A Nanobody Against Prefoldin Subunit Beta

The surface covered by this nanobody ran from the N-terminal strand of prefoldin subunit beta, from a Euryarchaeota archaeon, onto two of its helices, where polar side chains lay among a few aliphatic and aromatic ones. All structures and outcomes below were computed, and none was measured in a laboratory.

Target sequence: MQNISPKVQNLIAQYQEIAQRLQTFSSQRMSLEMQVKELEQTVNQLEKSGTDDKIYRSAGSILIQTKDKDGLMSELKEHKETLEVRAKSFERQEKQLKERYDSLQKQISKELGSPVDEEEESEAG

Starting nanobody: EVQLQESGGGLVQAGGSLRLSCAASGSISSFDIIGWYRQAPGKQREVVAVILSSGTPFYVDSVKGRFTISRDNAKNTVYLQMNSLKPEDTAVYYCNVVRTRGGGYDEWGKGTLVTVSS

Predicted structure:
């Protein structure tokens, strides 16, 4: 009764693949969200600068002074928005994988003849 | 992060027994599937036994009746008791934990070599 058939072996392999992909997408999304937070902090500091403050931007291995605060602000905000869109794309992919995982978990439970509690929520931090 | 370390492998004569342990650096109670896998030289890694979050164990036909998977959530350790060992059981044995909660997790141990001599 407690055998792993070839069909169940395949389902377990699919489950592992989904978990790996979720791990990758979550890591990439978190990295983008950290960059967004850093850009938010940079924009906030730039907004607080006065007309007498000297503003420098990085150009490779050197710093170059800029006198176009408004242009730099716009550039940073556009960059932040781009990263936010990318992060949201990963979030949607994570949600799709979770739905596929829920379906697969039910299929594994059916094949093994055991009821499986549905754990739809995470209590991690 | 959860890190896995297997132990208990070694050289044993056919008909003998070994007990493998997989110590986790963190809680194992949240994983959906915990299992033992093996890879013989020149072959793909294959599942040997799994234990679901319900506690129900499952085995491939080749080890049923000889191997027993169990876990101790309090010690964050998974075991594989291997009895009546055969030369075809010779392989590197890996433990694996997988869950999708908390952003997805699929972690493998580094493996422990089991050699069964005839």
């Amino acid at each position: 009764m407690q055998n792993i058939s070839p069909k169940v072996q395949n389902l377990i392999a699919q489950y592992q693949e989904i978990a790996q992909r979720l791990q990758t997408f979550s890591s990439q999304r978190m990295s983008l969200e950290m960059q967004v937070k850093e850009l938010e902090q940079t924009v906030n500091q730039l907004e607080k600068s006065g007309t007498d403050d000297k503003i420098y931007r990085s150009a490779g291995s050197i710093l170059i002074q800029t006198k176009d605060k408004d242009g730099l602000m716009s550039e940073l905000k556009e960059h932040k928005e781009t990263l936010e869109v990318r992060a949201k794309s990963f979030e949607r992919q994570e949600k799709q994988l979770k739905e596929r995982y829920d379906s697969l978990q039910k299929q594994i439970s059916k094949e093994l003849g055991s009821p499986v509690d549905e754990e739809e929520e995470s209590e991690a931090g | 992060e959860v890190q896995l370390q297997e132990s208990g492998g070694g050289l044993v004569q056919a008909g003998g027994s070994l007990r493998l342990s997989c110590a986790a650096s963190g809680s194992i109670s949240s994983f959906d599937i915990i299992g033992w896998y093996r890879q013989a030289p020149g072959k793909q890694r294959e599942v040997v036994a799994v234990i679901l979050s319900s506690g129900t164990p499952f085995y491939v036909d080749s080890v049923k009746g000889r191997f027993t998977i169990s876990r101790d959530n309090a010690k964050n350790t998974v075991y594989l008791q291997m009895n009546s060992l055969k030369p075809e059981d010779t392989a590197v044995y890996y433990c694996n934990v997988v869950r999708t909660r908390g952003g997805g997790y699929d972690e493998w141990g580094k493996g422990t070599l089991v050699t069964v001599s005839s």

Residues are numbered sequentially along each chain, without an antibody numbering scheme. Each variant was made from the best design so far, called the parent. At the start, the binder's CDR2 lay along the target's strand, with Tyr59 forming backbone hydrogen bonds to target Gln2 and Ile4, while CDR1 and CDR3 met the helices around target Tyr15.

F58I came out level with the parent in the prediction and was not kept. In CDR2, isoleucine touched the same target residues as phenylalanine: Gln2, Ile4 and Leu112. This largely nonpolar patch apparently did not require an aromatic ring.

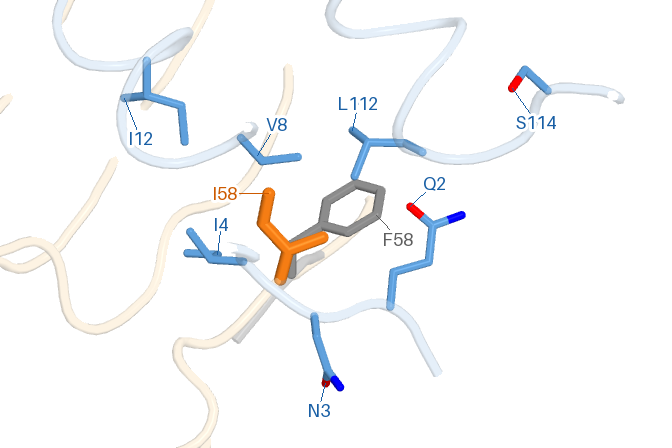
F58I beside target Gln2, Ile4 and Leu112, with the old side chain in gray, the new one in orange and target residues in blue. Throughout, dashed lines are the polar contacts of just the one model drawn; the description keeps to bonds found in a majority of the models.

F58E was disfavored by the calculation. The binder could no longer be placed reliably, perhaps because a carboxylate is costly to bury against the target's Ile4 and Leu112.

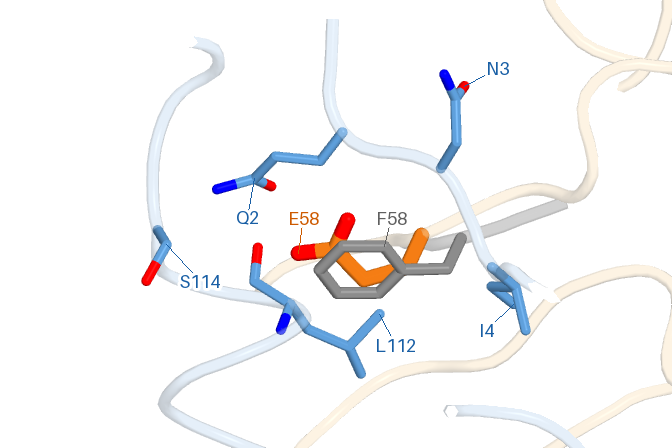
F58E with target Gln2, Ile4 and Leu112.

P57E+T100S+G104F was expected to be a much weaker binder. In the parent, Pro57 had grazed target Gln2, Thr100 had rested against target Leu22 and Tyr101, and Gly104 had skimmed the first helix. The variant had no dependable binding geometry, so the responsible mutation could not be identified.

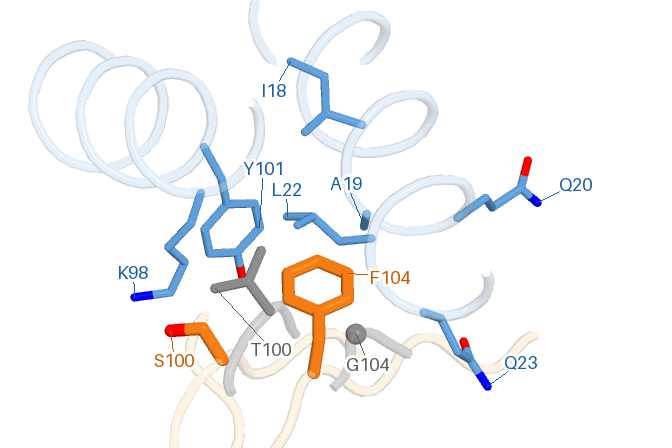
G104F and T100S with target Ala19, Leu22, Gln23 and Tyr101.

V98L was favored by the calculation and became the parent. In CDR3, valine had touched only target Tyr15; leucine also reached target Ile108 and formed a backbone hydrogen bond to target Gln105. The binder shifted, and its Asp32 and Ile33 left Tyr15. The longer side chain probably bridged the two helices better.

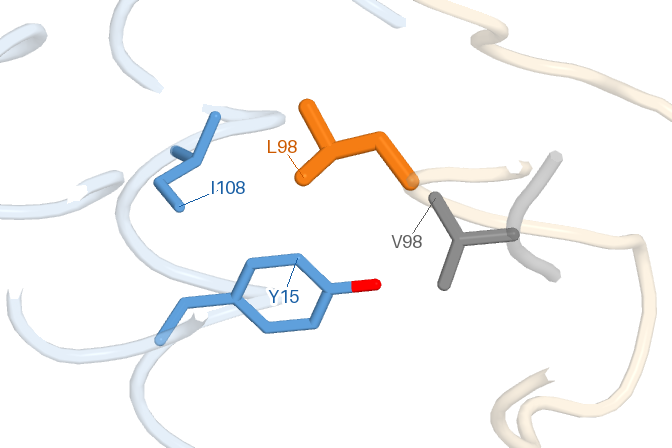
V98L with target Tyr15 and Ile108, the old binder laid onto the new pose.

F58W+Y59E+G104S fell far behind in the prediction. It altered two binder residues lying along the target's strand, as well as a glycine that now brushed target Tyr101 and Gln105. No credible docking arrangement emerged to explain the loss.

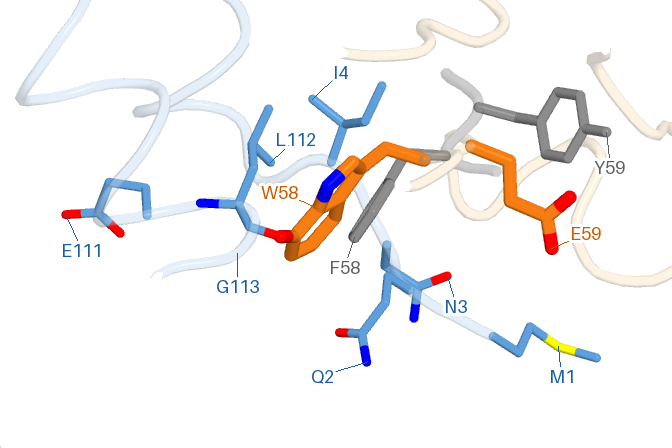
F58W and Y59E with target Met1, Gln2, Ile4 and Leu112.

With T100M+G103Y+G104P, predicted binding was much stronger, and this variant became the parent. The three CDR3 positions had been making little or no steady contact. After another shift of the binder, Met100 lay against target Tyr15, Gln105 and Ile108, with a backbone hydrogen bond to Tyr15. Tyr103 touched target Leu22 and Ser26 and hydrogen-bonded to target Glu94 and the Leu22 backbone. Pro104 nestled among target Tyr15, Ala19, Leu22 and Tyr101. Replacing two glycines may also have stiffened the loop, but the gain could be credited only to the set.

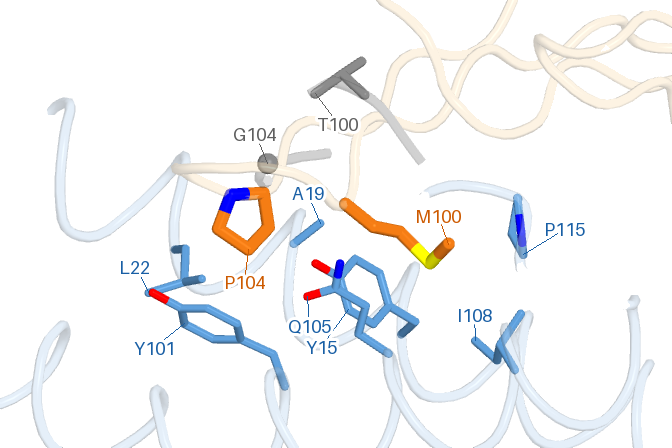
G104P and T100M with target Tyr15, Ala19, Leu22, Tyr101 and Ile108, the old binder laid onto the new pose.

P104F was far inferior by the score. Without the proline and its fit between the target's helices, the complex had no well-defined arrangement. Phenylalanine is also hydrophobic, so proline's compact shape or its restraint of the backbone probably mattered.

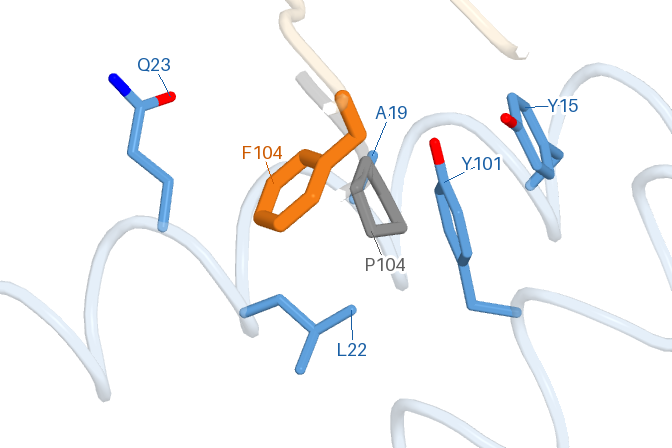
P104F with target Tyr15, Ala19, Leu22 and Tyr101.

For I33V+L98V+D106V, predicted binding was much weaker. Binder position 33 lost its faint contacts, and Val98 retained target Tyr15 but not Gln16, which leucine had reached in this parent. The binder's Asp106 had hydrogen-bonded to target Gln20 and Gln23; valine touched Ala19 and kept only the backbone bond to Gln23. Both shorter reach and lost polar bonding may have contributed.

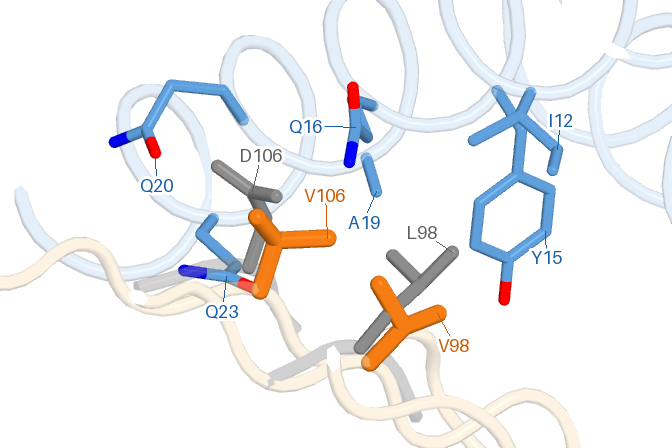
D106V and L98V with target Tyr15, Gln16, Gln20 and Gln23.

R101H left the score essentially unchanged, and the parent was retained. The binder's Arg101 had touched Val116 in the target's C-terminal loop, whereas histidine found no steady partner. That contact seemed to be worth little.

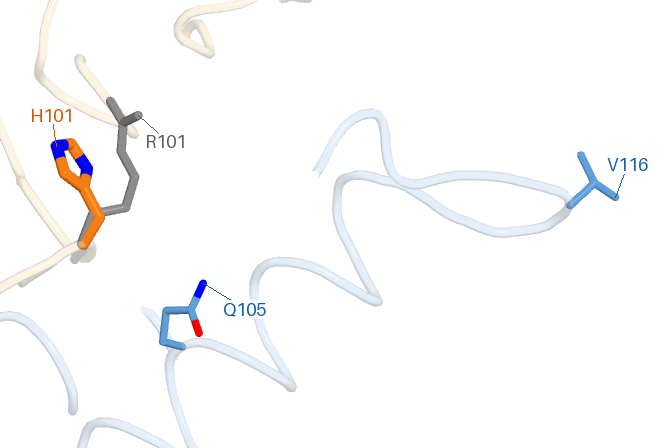
R101H with target Gln105 and Val116.

The calculation strongly disfavored F58N+M100Y+D106I. The binder's Asn58 lost target Leu112, and its Tyr100 exchanged target Ile108 for Tyr101. Ile106 stayed against the first helix but, lacking a polar side chain, gave up hydrogen bonding to target Gln20. Any of these losses could have mattered.

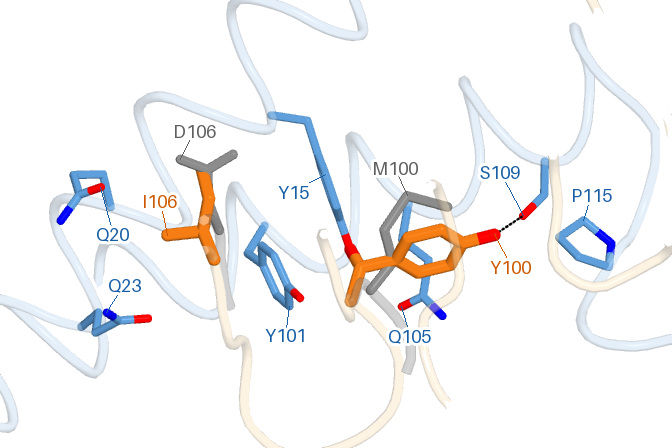
M100Y and D106I with target Tyr15, Gln20, Gln23, Tyr101 and Gln105.

F58R+M100S+Y103R came out behind in the prediction. The binder's Arg58 preserved the phenylalanine's contacts and added a hydrogen bond to the backbone of target Leu112. However, the binder shifted, its Ser100 only grazed target Gln105, and its Arg103 held none of the tyrosine's partners. The loosened CDR3 was the likelier cause.

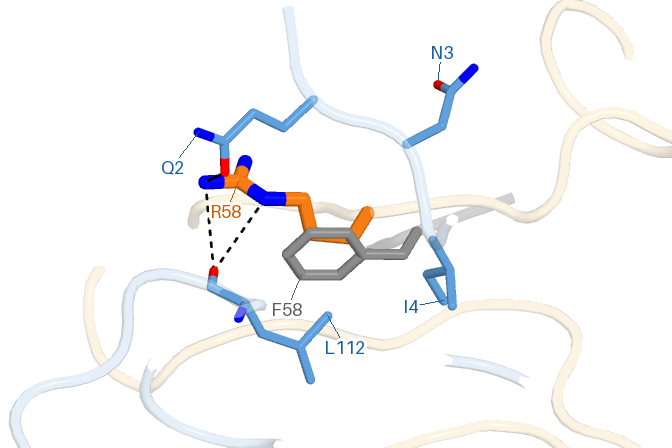
F58R with target Gln2, Ile4 and Leu112.

D32I+F58M+Y105L was inferior by the score. In the binder, Met58 kept the phenylalanine's partners, Ile32 lost the aspartate's slight contact with the target's C-terminal loop, and Leu105 scarcely reached target Gln23, against which tyrosine had rested. Binder Asn96 also lost its hydrogen bond to target Gln16. The cost may therefore have arisen along the first helix.

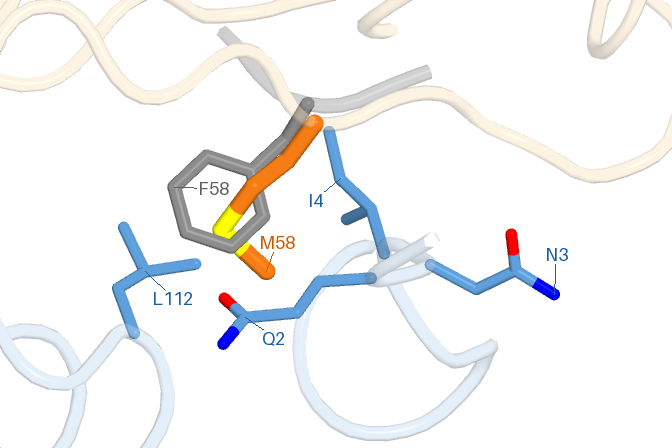
F58M with target Gln2, Ile4 and Leu112.

L52P was neither favored nor disfavored by the calculation and was not carried forward. Proline touched target Leu112 as leucine had, suggesting that a smaller nonpolar residue sufficed at this CDR2 position.

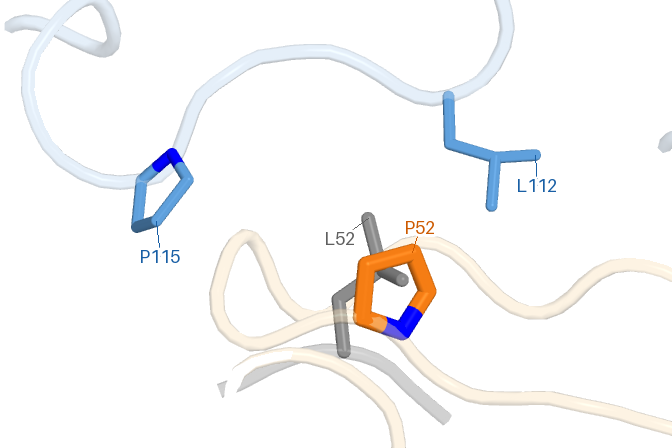
L52P with target Leu112 and Pro115.

I33W came out far behind in the prediction. In CDR1, tryptophan pressed against target Ile12, Ile108 and Leu112, which isoleucine had only brushed. Elsewhere, binder Leu52 lost target Leu112, Leu98 lost target Gln16, and Tyr103 lost its hydrogen bond to target Glu94. The bulky ring apparently gained its contacts by disturbing the wider fit.

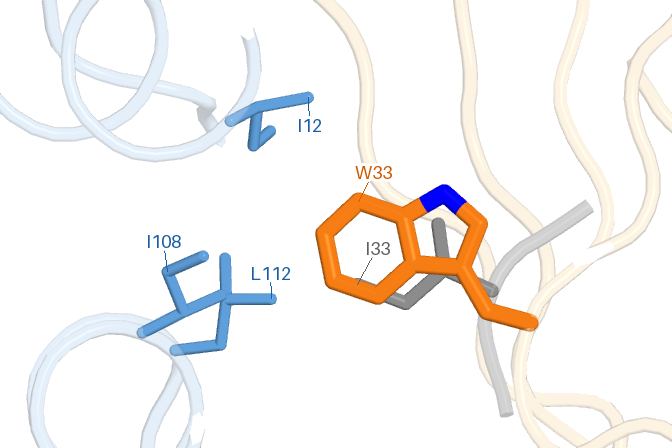
I33W with target Ile12, Ile108 and Leu112.

F58W+L98I+M100Q was expected to be a weaker binder. Its Trp58 added target Asn3 to the existing contacts, and its Ile98 exchanged target Gln16 for Ile12. Gln100 hydrogen-bonded to target Ser109 but abandoned methionine's contacts, while binder Pro104 lost target Tyr15. One new polar bond was probably poor compensation for that packing.

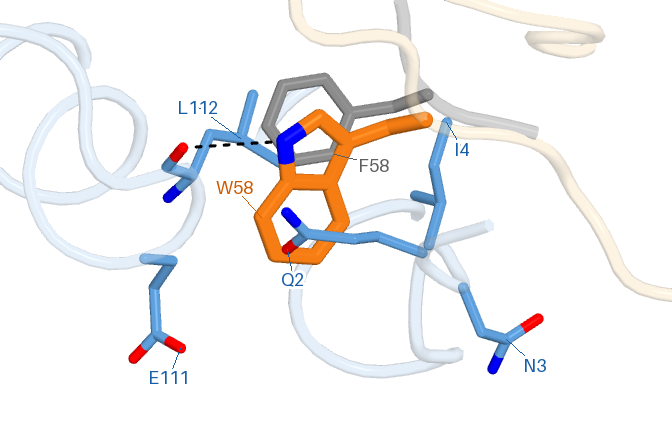
F58W with target Gln2, Asn3, Ile4 and Leu112.

With Y59Q, predicted binding was about the same, and the parent stood. Glutamine kept the contact with target Met1 and the backbone hydrogen bonds to target Gln2 and Ile4. Because this pairing used main-chain atoms, the tyrosine ring was apparently dispensable.

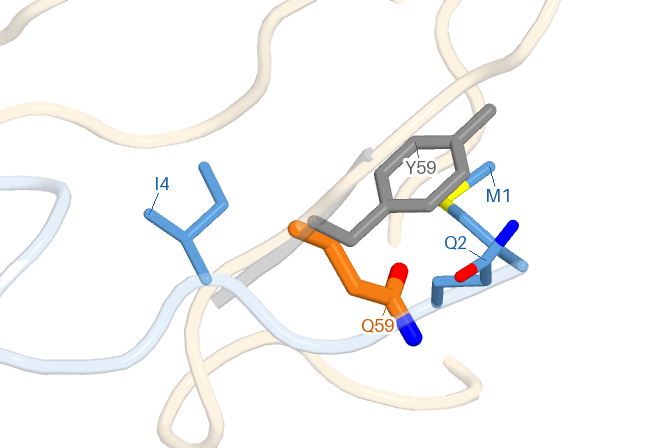
Y59Q with target Met1, Gln2 and Ile4.

The best design overall was V98L+T100M+G103Y+G104P, with all its mutations in CDR3. It was far superior to the starting nanobody by the score, although its modelled interface was only moderately certain.

Final nanobody: EVQLQESGGGLVQAGGSLRLSCAASGSISSFDIIGWYRQAPGKQREVVAVILSSGTPFYVDSVKGRFTISRDNAKNTVYLQMNSLKPEDTAVYYCNVLRMRGYPYDEWGKGTLVTVSS

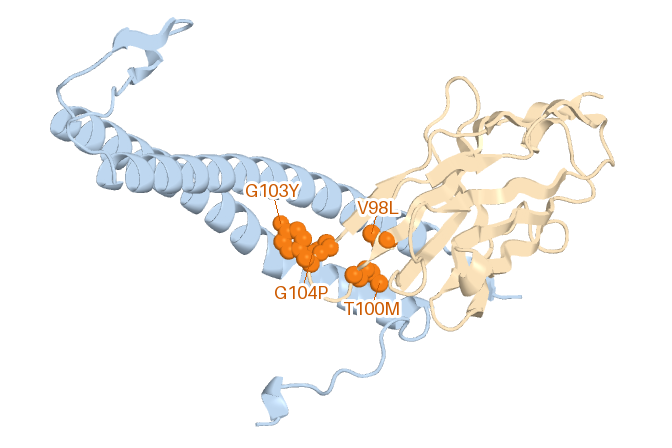
The final complex, with the target in pale blue, the binder in pale orange and the side chains that differ from the start as orange spheres.

Against this target, the predictions favored a CDR3 fitted to the helical surface around target Tyr15, Ala19, Leu22, Tyr101 and Ile108. In the binder, this meant leucine over valine at 98 and proline over phenylalanine at 104. Variants with several mutations also pointed, less directly, to a long nonpolar methionine at 100, a tyrosine at 103 reaching target Glu94, and an aspartate at 106 bonding to target Gln20.

Along the target's strand, the predictions favored backbone pairing at binder position 59, with either tyrosine or glutamine, and a hydrophobic residue such as phenylalanine or isoleucine at 58. Binder positions 52 and 101 tolerated the substitutions tried. The clearest choices to avoid, by the calculation, were glutamate at 58 and large aromatic rings at 33 and 104.